# Shaping an antibody against the sensor protein CitS

The target was the sensor protein CitS from Halalkalibacterium halodurans, possibly a single domain of it: AQTHEFSNKLNTISGFLQLGKIDEAVDFIQKERKIQQEWIHFFIERVNDPTVSAVLLGKISQAQELGIDVDIDPSSQLLTPLQERQQELLVTMIGNLLENAFDALLASGIENKKIYISFTDMGDDFIFEVEDNGPGIPPQLMESIFEEGFSTKEGTHRGFGLALVKKAVHELGGAIFLEEGELGGACFVLTIPKHE

The starting design was an antibody Fv: VH: EVQLVESGGGLVQPGGSLRLSCAASGFTFSNYAIHWVRQAPGKGLEWVARISWSGGYTRYADSVKGRFTISADTSKNTAYLQMNSLRAEDTAVYYCARGGFRYPLDYWGQGTLVTVSS VL: DIQMTQSPSSLSASVGDRVTITCRASQSIYKYVAWYQQKPGKAPKLLIYAASSLESGVPSRFSGSRSGTDFTLTISSLQPEDFATYYCQQYYSWPLTFGQGTKVEIK

In silico complex, binder last:
Amino acid sequence: AQTHEFSNKLNTISGFLQLGKIDEAVDFIQKERKIQQEWIHFFIERVNDPTVSAVLLGKISQAQELGIDVDIDPSSQLLTPLQERQQELLVTMIGNLLENAFDALLASGIENKKIYISFTDMGDDFIFEVEDNGPGIPPQLMESIFEEGFSTKEGTHRGFGLALVKKAVHELGGAIFLEEGELGGACFVLTIPKHE
Amino acid sequence: EVQLVESGGGLVQPGGSLRLSCAASGFTFSNYAIHWVRQAPGKGLEWVARISWSGGYTRYADSVKGRFTISADTSKNTAYLQMNSLRAEDTAVYYCARGGFRYPLDYWGQGTLVTVSS
Amino acid sequence: DIQMTQSPSSLSASVGDRVTITCRASQSIYKYVAWYQQKPGKAPKLLIYAASSLESGVPSRFSGSRSGTDFTLTISSLQPEDFATYYCQQYYSWPLTFGQGTKVEIK
């Protein structure tokens, strides 16, 4: 995933240069470099798993391209080693939760699109939270959004990726919850036991 | 060894101010939050405020919002609770406690008494 | 705000008794409940976190459980040092909230 994102960025730079758009290429490099450096320092200090770091960095880049502001709680950490299966499934779950938030925000009329990410390993569980300031989920749909193939006319695809997340987290003995967020949108919380 | 030591409590008149300190040691500060929890005499526990140790995120109970300010100085390993416009109902033992994002309050200080009385 | 309704407010029991204290959350909070013990003149001490996980150094006679929004602290065989007030606390959302406490008195 990190290598694929890097190749896409190189292609973008090459495209600007081939079109003679030197200023645009320089702006792109400076913007990516500054954002990447700030986030890279955060992830070096706070996240020991390079695969999880890569998916988060990739999704932050994608959010920026979509005009979505992403924040991570500065006390977040993931320093406890992940078992191979935990890593594989967590990466899938993080990716799907963030894609779900992107889809909800892009389908909304909200101008100031925002996602808040929090995660921790300080207890017996790995805990990962994704909150958006989008339209949220009506209470009567809260069980239905985890069904495979779920969709609404509002253009959200929350249910398809969320069904995969629910299956993955249950394989790890954990759970996923939908909660009211402080941003007024949906707040999805993953919990994964470190052992058992 | 994790230690939290509160100081700065005392007697103060209504409308007055006090600053409490919580000296912390024995843990990696950037991975935790510091909370203040108070207990009025003979009453239960009431959460007051929290700050991530890095200083980025604060939260306050509605009863103290606008009057109390939580802060941290990582170079001194100390968190502070600035209490302004004190009222009789702010009389309590004030504890500092260590926590984290969706993590329990696992270590507590011994508390410092604040009395607000004429 | 999430209310934590704790019962009973007090109880008396003999050494060796099984003691059960309950706490109900006003909404779903998953397992983000802690139980604290507080002895007179002392700070609270964490006993149970995540509804059922025993904090290090806490005797195994203490246990916690969850059924939906109902949470239970159980002391399987009460000891003289268990005379204290017990609080449940949710740490799911801000503001953090505590139950009103249960005072356990030993006959």

The site centred on β-strands of CitS carrying Asp71, Tyr116, Thr120, Ile127, Glu129 and Phe177. Around them lay loops holding Asp73 and Ser75, Met122 to Asp124, and Glu179 to Leu183.

All structures and outcomes here came from computer predictions, and none from experiments. Antibody residues are marked VH or VL and numbered sequentially along each chain. Each round tested replacements on the parent sequence, meaning the best design up to that point.

## The VL loops, CDR-H1 and the base of CDR-H3

Round 1 combined VL K31S with VL S93R, which our model estimated boosted binding. A lysine in CDR-L1 gave way to a small hydroxyl side chain, while CDR-L3 gained a positive charge. Neither design could be placed reliably on CitS, so contacts could not explain the gain. Both replacements entered the parent sequence.

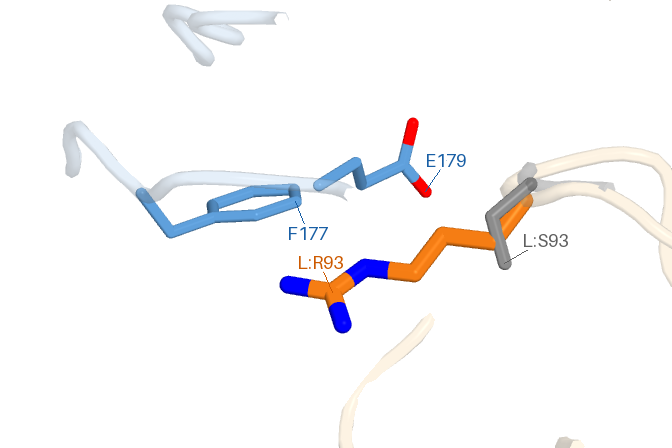
VL S93R is shown near CitS Phe177 and Glu179, with the old binder overlaid on the new pose, the old side chain gray, the new one orange and target residues blue. Each close-up shows one of several predicted models, with close polar atoms joined by dashes; some don't hold up in repeat predictions, and the text doesn't count them.

When round 2 introduced VH N31R and VL R93S, the predicted complex was probably weaker. The pair removed the arginine from CDR-L3 and put one in CDR-H1, in place of a shorter, neutral amide. The binding geometry was too uncertain to suggest a cause, and the parent sequence stayed.

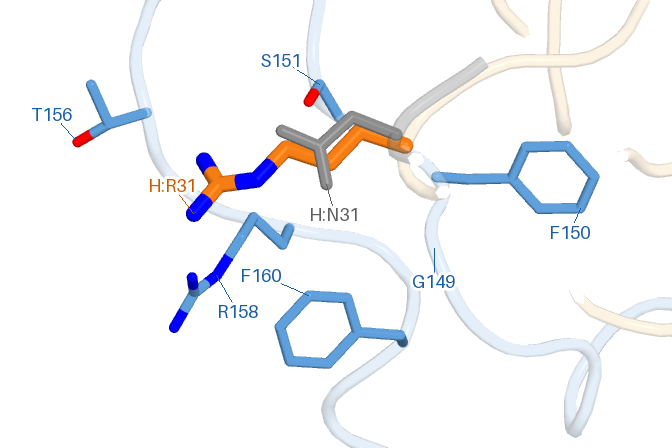
VH N31R is shown with CitS Phe150, Arg158 and Phe160, the old binder overlaid on the new pose.

For round 3's VH N31S, VL E55Q and VL R93S, the direction of predicted binding was probably downward. This time VH position 31 became smaller, and CDR-L2 lost a negative charge as CDR-L3 lost a positive one. There were no trustworthy contacts to interpret, and the set was dropped.

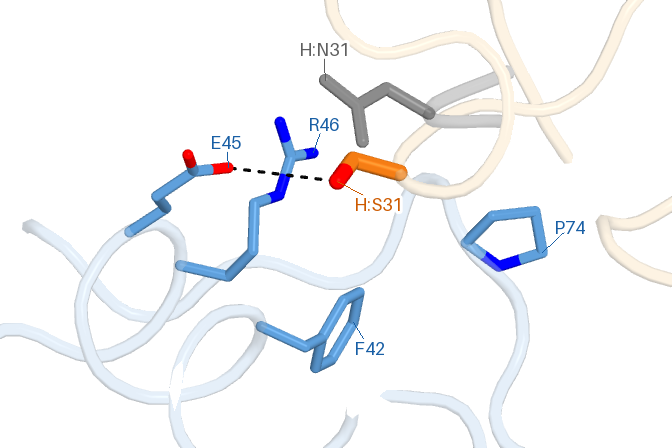
VH N31S is shown with CitS Phe42, Glu45, Arg46 and Pro74.

Round 4 tried VH L105M, VL E55Q and VL R93S, and likely tied with the parent sequence on computed binding. The same VL replacements now accompanied a more flexible hydrophobic residue in CDR-H3. The antibody's placement remained unresolved, and nothing was carried forward.

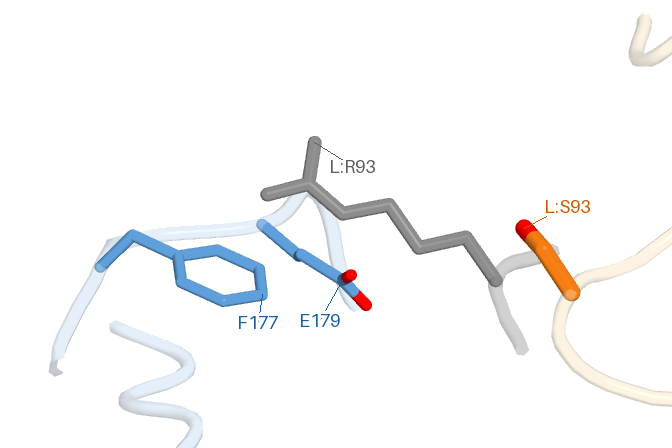
VL R93S is shown with CitS Phe177 and Glu179.

Round 5 paired VL A50K with VL R93S, and our model estimated that binding diminished. A long, charged lysine in CDR-L2 would need more room than alanine, but without a dependable structure, crowding was only a guess. The pair was discarded.

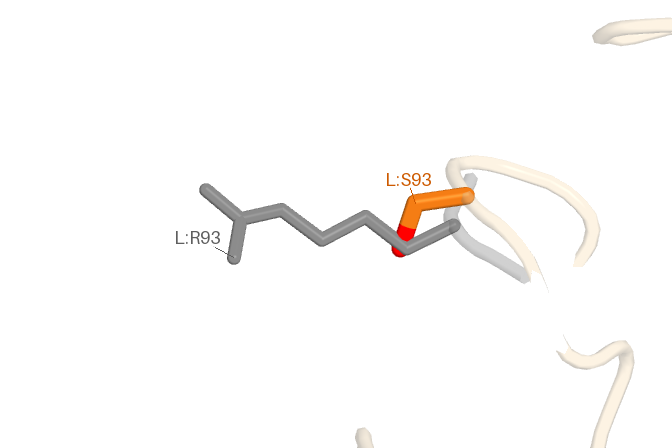
VL R93S is shown with the old binder overlaid on the new pose and no CitS residue close enough to draw.

## The VH loops and the target's carboxylates

When round 6 introduced VH A33H and VH G55H, the predicted complex was far tighter. It also had a well-defined arrangement, which the parent sequence had lacked. VH His33 in CDR-H1 lay against CitS Asp73 and hydrogen-bonded to it, while VH His55 in CDR-H2 did the same with CitS Asp71.

Histidine can donate a side-chain hydrogen bond to a carboxylate, which alanine and glycine cannot. One or both histidines may therefore have helped anchor the antibody, though this round could not separate them. Both were kept.

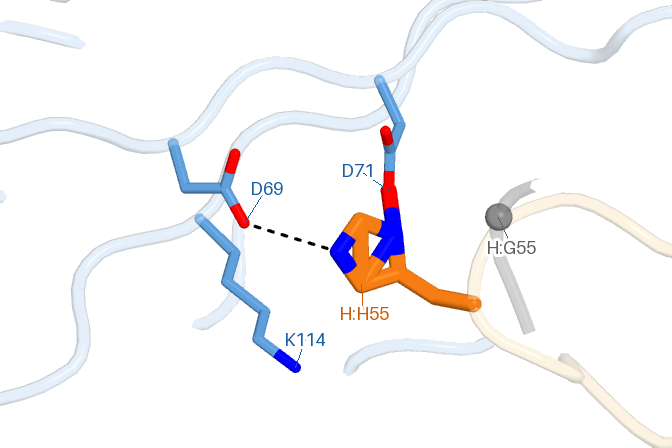
VH G55H is shown with CitS Asp69, Asp71 and Lys114.

Round 7 brought VH H33K, VH H55N and VH R102S, and predicted binding moved steeply downward. Beforehand, the histidines had held their aspartates, and VH Arg102 in CDR-H3 had rested on CitS Ile127 while forming salt bridges with Glu129 and Glu179. Afterwards, the model could no longer settle on an arrangement.

Serine has neither arginine's reach nor its charge, and lysine lacks histidine's compact ring. Either difference could have contributed to the loss. The parent sequence was retained.

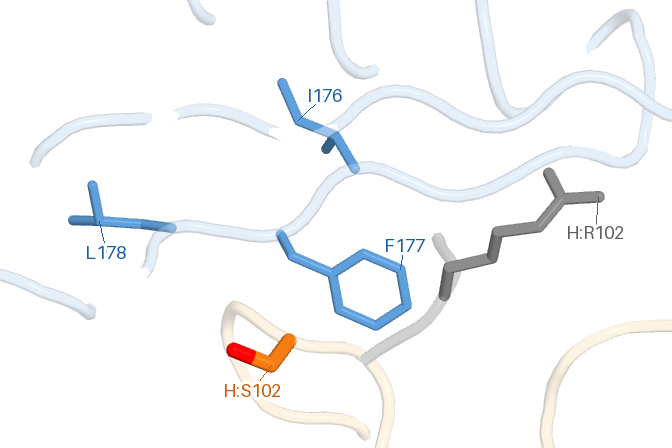
VH R102S is shown with CitS Ile176, Phe177 and Leu178, the old binder overlaid on the new pose.

In round 8, VH H55G, VL E55Q and VL R93S likely matched the parent sequence on modelled binding. VH Gly55 lost the hydrogen bond to CitS Asp71 and only grazed that residue. VL Ser93 gave up arginine's packing against CitS Phe177 and its salt bridge with Glu179, while VL position 55 had no lasting contact in either form.

The lost interactions thus appeared dispensable, which pointed indirectly to VH His33 as the more useful histidine from round 6. The parent sequence did not change.

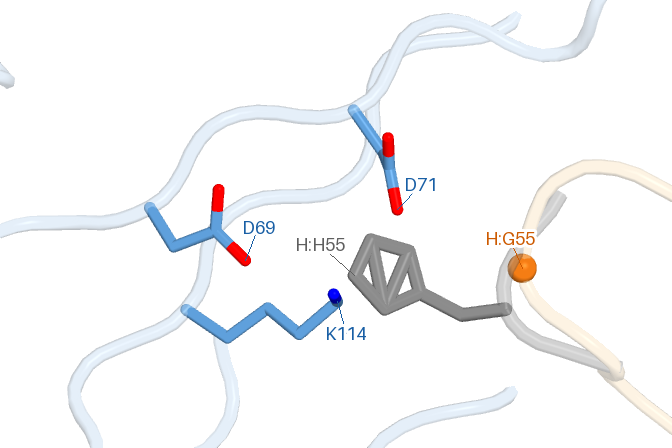
VH H55G is shown with CitS Asp69, Asp71 and Lys114.

## CDR-H2 and CDR-L1

Round 9 tested VH Y57W with VL Y32N, which our model estimated reduced binding. VL Tyr32 had packed against CitS Gly123 and Ile127 and hydrogen-bonded to the backbone of Asp125, whereas the shorter asparagine merely brushed Ile127. VH Trp57 kept tyrosine's contacts with CitS Tyr116 and Leu183 but not Glu182, and VH Arg50 lost its salt bridge to that glutamate.

The cost plausibly came from removing the VL ring, disturbing the surroundings of CitS Glu182, or both. Neither replacement was kept.

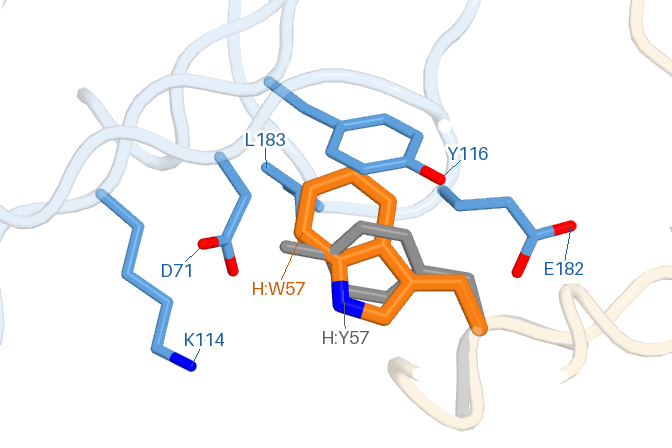
VH Y57W is shown with CitS Tyr116, Glu182 and Leu183.

With VH W53P, VH H55K and VL R93S in round 10, the predicted complex was tighter. VH Lys55 formed a salt bridge with CitS Asp71 in place of histidine's hydrogen bond, and VL Ser93 again let go of CitS Phe177 and Glu179. Elsewhere, VL Tyr91 gained a hydrogen bond to the backbone of CitS Met122, and VH Ser52 lost one to CitS Tyr116.

Neither tryptophan nor proline at VH position 53 consistently touched the target, though proline may have helped by restricting the loop's shape. The contacts did not single out a cause, and all three replacements joined the parent sequence.

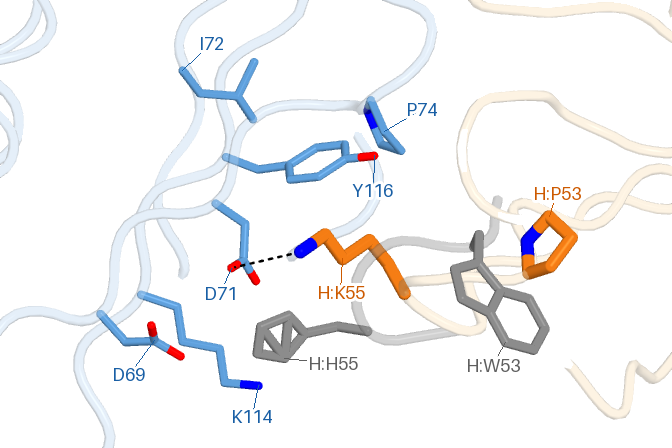
VH H55K and VH W53P are shown with CitS Asp71, Pro74 and Tyr116.

For VH K55R and VH Y103W in round 11, predicted binding moved in no clear direction. VH Arg55 kept the salt bridge to CitS Asp71 and added one to Asp69, but also approached the target's positively charged Lys114. VH Trp103 preserved tyrosine's packing against CitS Met122 and extended to Gln77. Repulsion may have offset the additions, or they may simply have been worth little. The parent sequence stood.

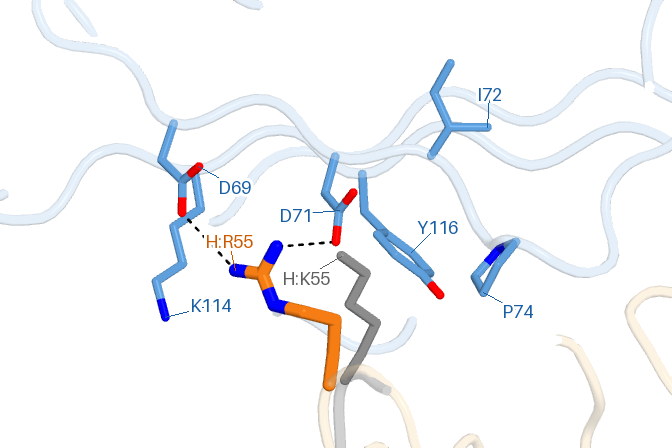
VH K55R is shown with CitS Asp69, Asp71 and Lys114.

Round 12's VH K55G, VH L105F and VL E55Q likely tied with the parent sequence on predicted binding. Glycine removed the salt bridge to CitS Asp71, and the other two positions had no persistent target contact before or after. Meanwhile, VH Ser54 settled against CitS Pro74 and VH Tyr57 hydrogen-bonded to CitS Lys114.

The tie suggested that the salt bridge was either minor or readily compensated, a reason not to credit lysine alone for round 10. These replacements were set aside.

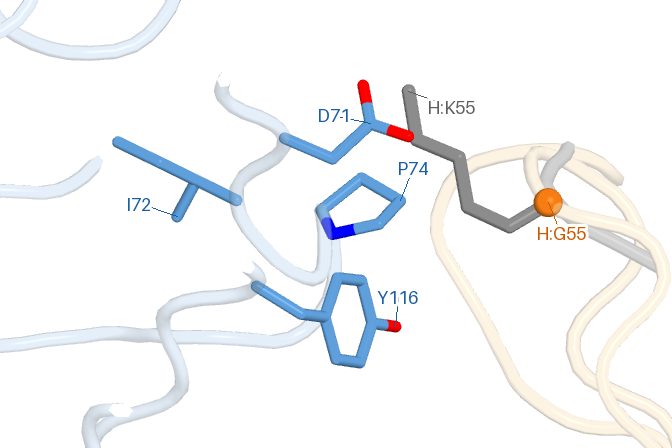
VH K55G is shown with CitS Asp71, Ile72, Pro74 and Tyr116.

## CDR-H3, the strands and the Met122 loop

Round 13 combined VH Y32W, VH Y57R and VH F101T, and our model estimated little change in binding. VH Phe101 had covered CitS Ser118, Phe119, Thr120, Ile127 and Glu129. Threonine surrendered that packing but kept the backbone hydrogen bond to CitS Ser75 and added a hydrogen bond to Asp73.

VH Trp32 leaned on CitS Arg46, which tyrosine had only skimmed. VH Arg57 stayed against CitS Tyr116, left Leu183 and formed a salt bridge with Glu182, as VH Arg50 lost its own. Gains and losses may have balanced, and the parent sequence remained.

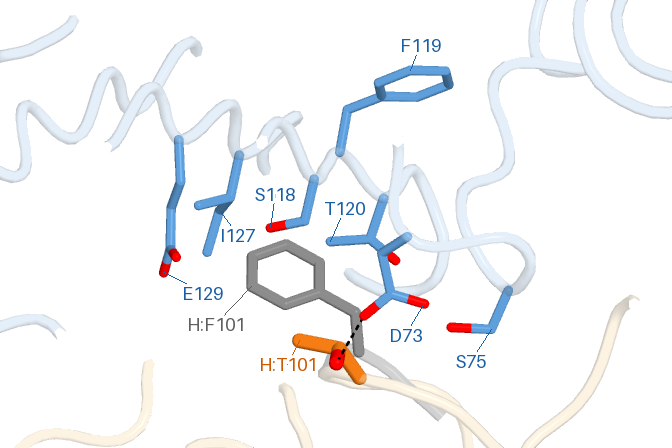
VH F101T is shown with CitS Asp73, Ser75, Thr120 and Ile127.

When round 14 introduced VH Y103W and VL A50D, the predicted complex was about as tight as before. VH Trp103 maintained contact with CitS Met122 and also reached Ser75. VL Asp50 sat against CitS Gly123 as alanine had, and hydrogen-bonded to the backbone of Asp124. Its negative charge lay close to that aspartate's, possibly cancelling the benefit, and VH Arg50 again lost its salt bridge to CitS Glu182. The pair was not adopted.

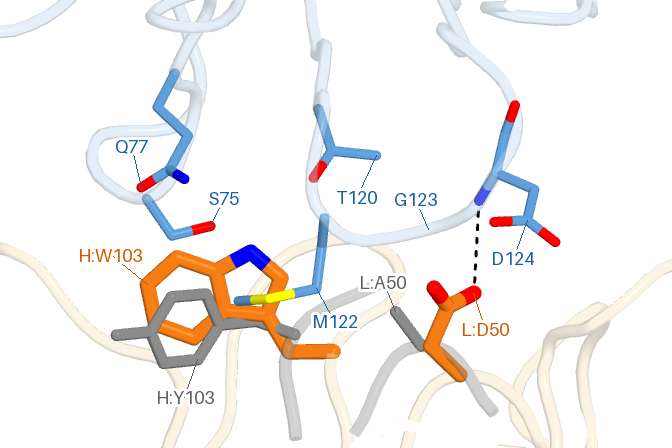
VH Y103W and VL A50D are shown with CitS Ser75, Met122, Gly123 and Asp124.

## The whole interface

The best design was the one from round 10: VH: EVQLVESGGGLVQPGGSLRLSCAASGFTFSNYHIHWVRQAPGKGLEWVARISPSKGYTRYADSVKGRFTISADTSKNTAYLQMNSLRAEDTAVYYCARGGFRYPLDYWGQGTLVTVSS VL: DIQMTQSPSSLSASVGDRVTITCRASQSIYSYVAWYQQKPGKAPKLLIYAASSLESGVPSRFSGSRSGTDFTLTISSLQPEDFATYYCQQYYSWPLTFGQGTKVEIK

It differed from the start by VH A33H, VH W53P, VH G55K and VL K31S. It was predicted to bind far better than the starting antibody, through a confidently modelled interface.

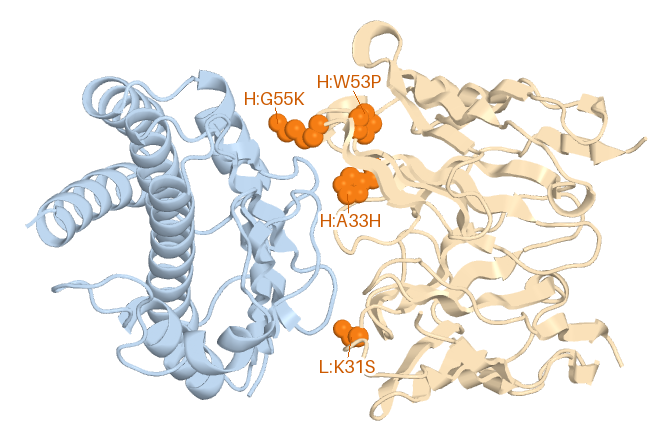
The final complex is shown with CitS pale blue, the antibody pale orange and side chains that differ from the start as orange spheres.

The predictions favored hydrogen-bond donors and positive charges facing the target's carboxylates. VH His33 met CitS Asp73, VH Arg102 reached CitS Glu129 and Glu179, and VH Arg50 and Arg59 paired with CitS Glu182.

Rings supplied much of the packing. VH Phe101 lay on the strands, VH Tyr57 on CitS Tyr116, VH Tyr103 on CitS Met122, VL Tyr30 on CitS Thr191 and VL Tyr32 across CitS Gly123 and Ile127. Beside the target's Gly123 and Asp124, the favored design used small residues, VL Ala50 and Ser31.

VH position 55 tolerated varied side chains, VH position 103 accepted tryptophan, and even VH Phe101 could be traded away alongside other replacements. Extra salt bridges did not reliably improve predicted binding. The predictions argued against lysine at VL position 50, shrinking VL Tyr32 while enlarging VH Tyr57, and above all giving up VH His33 and Arg102 together, though each warning came from replacements tested in combination.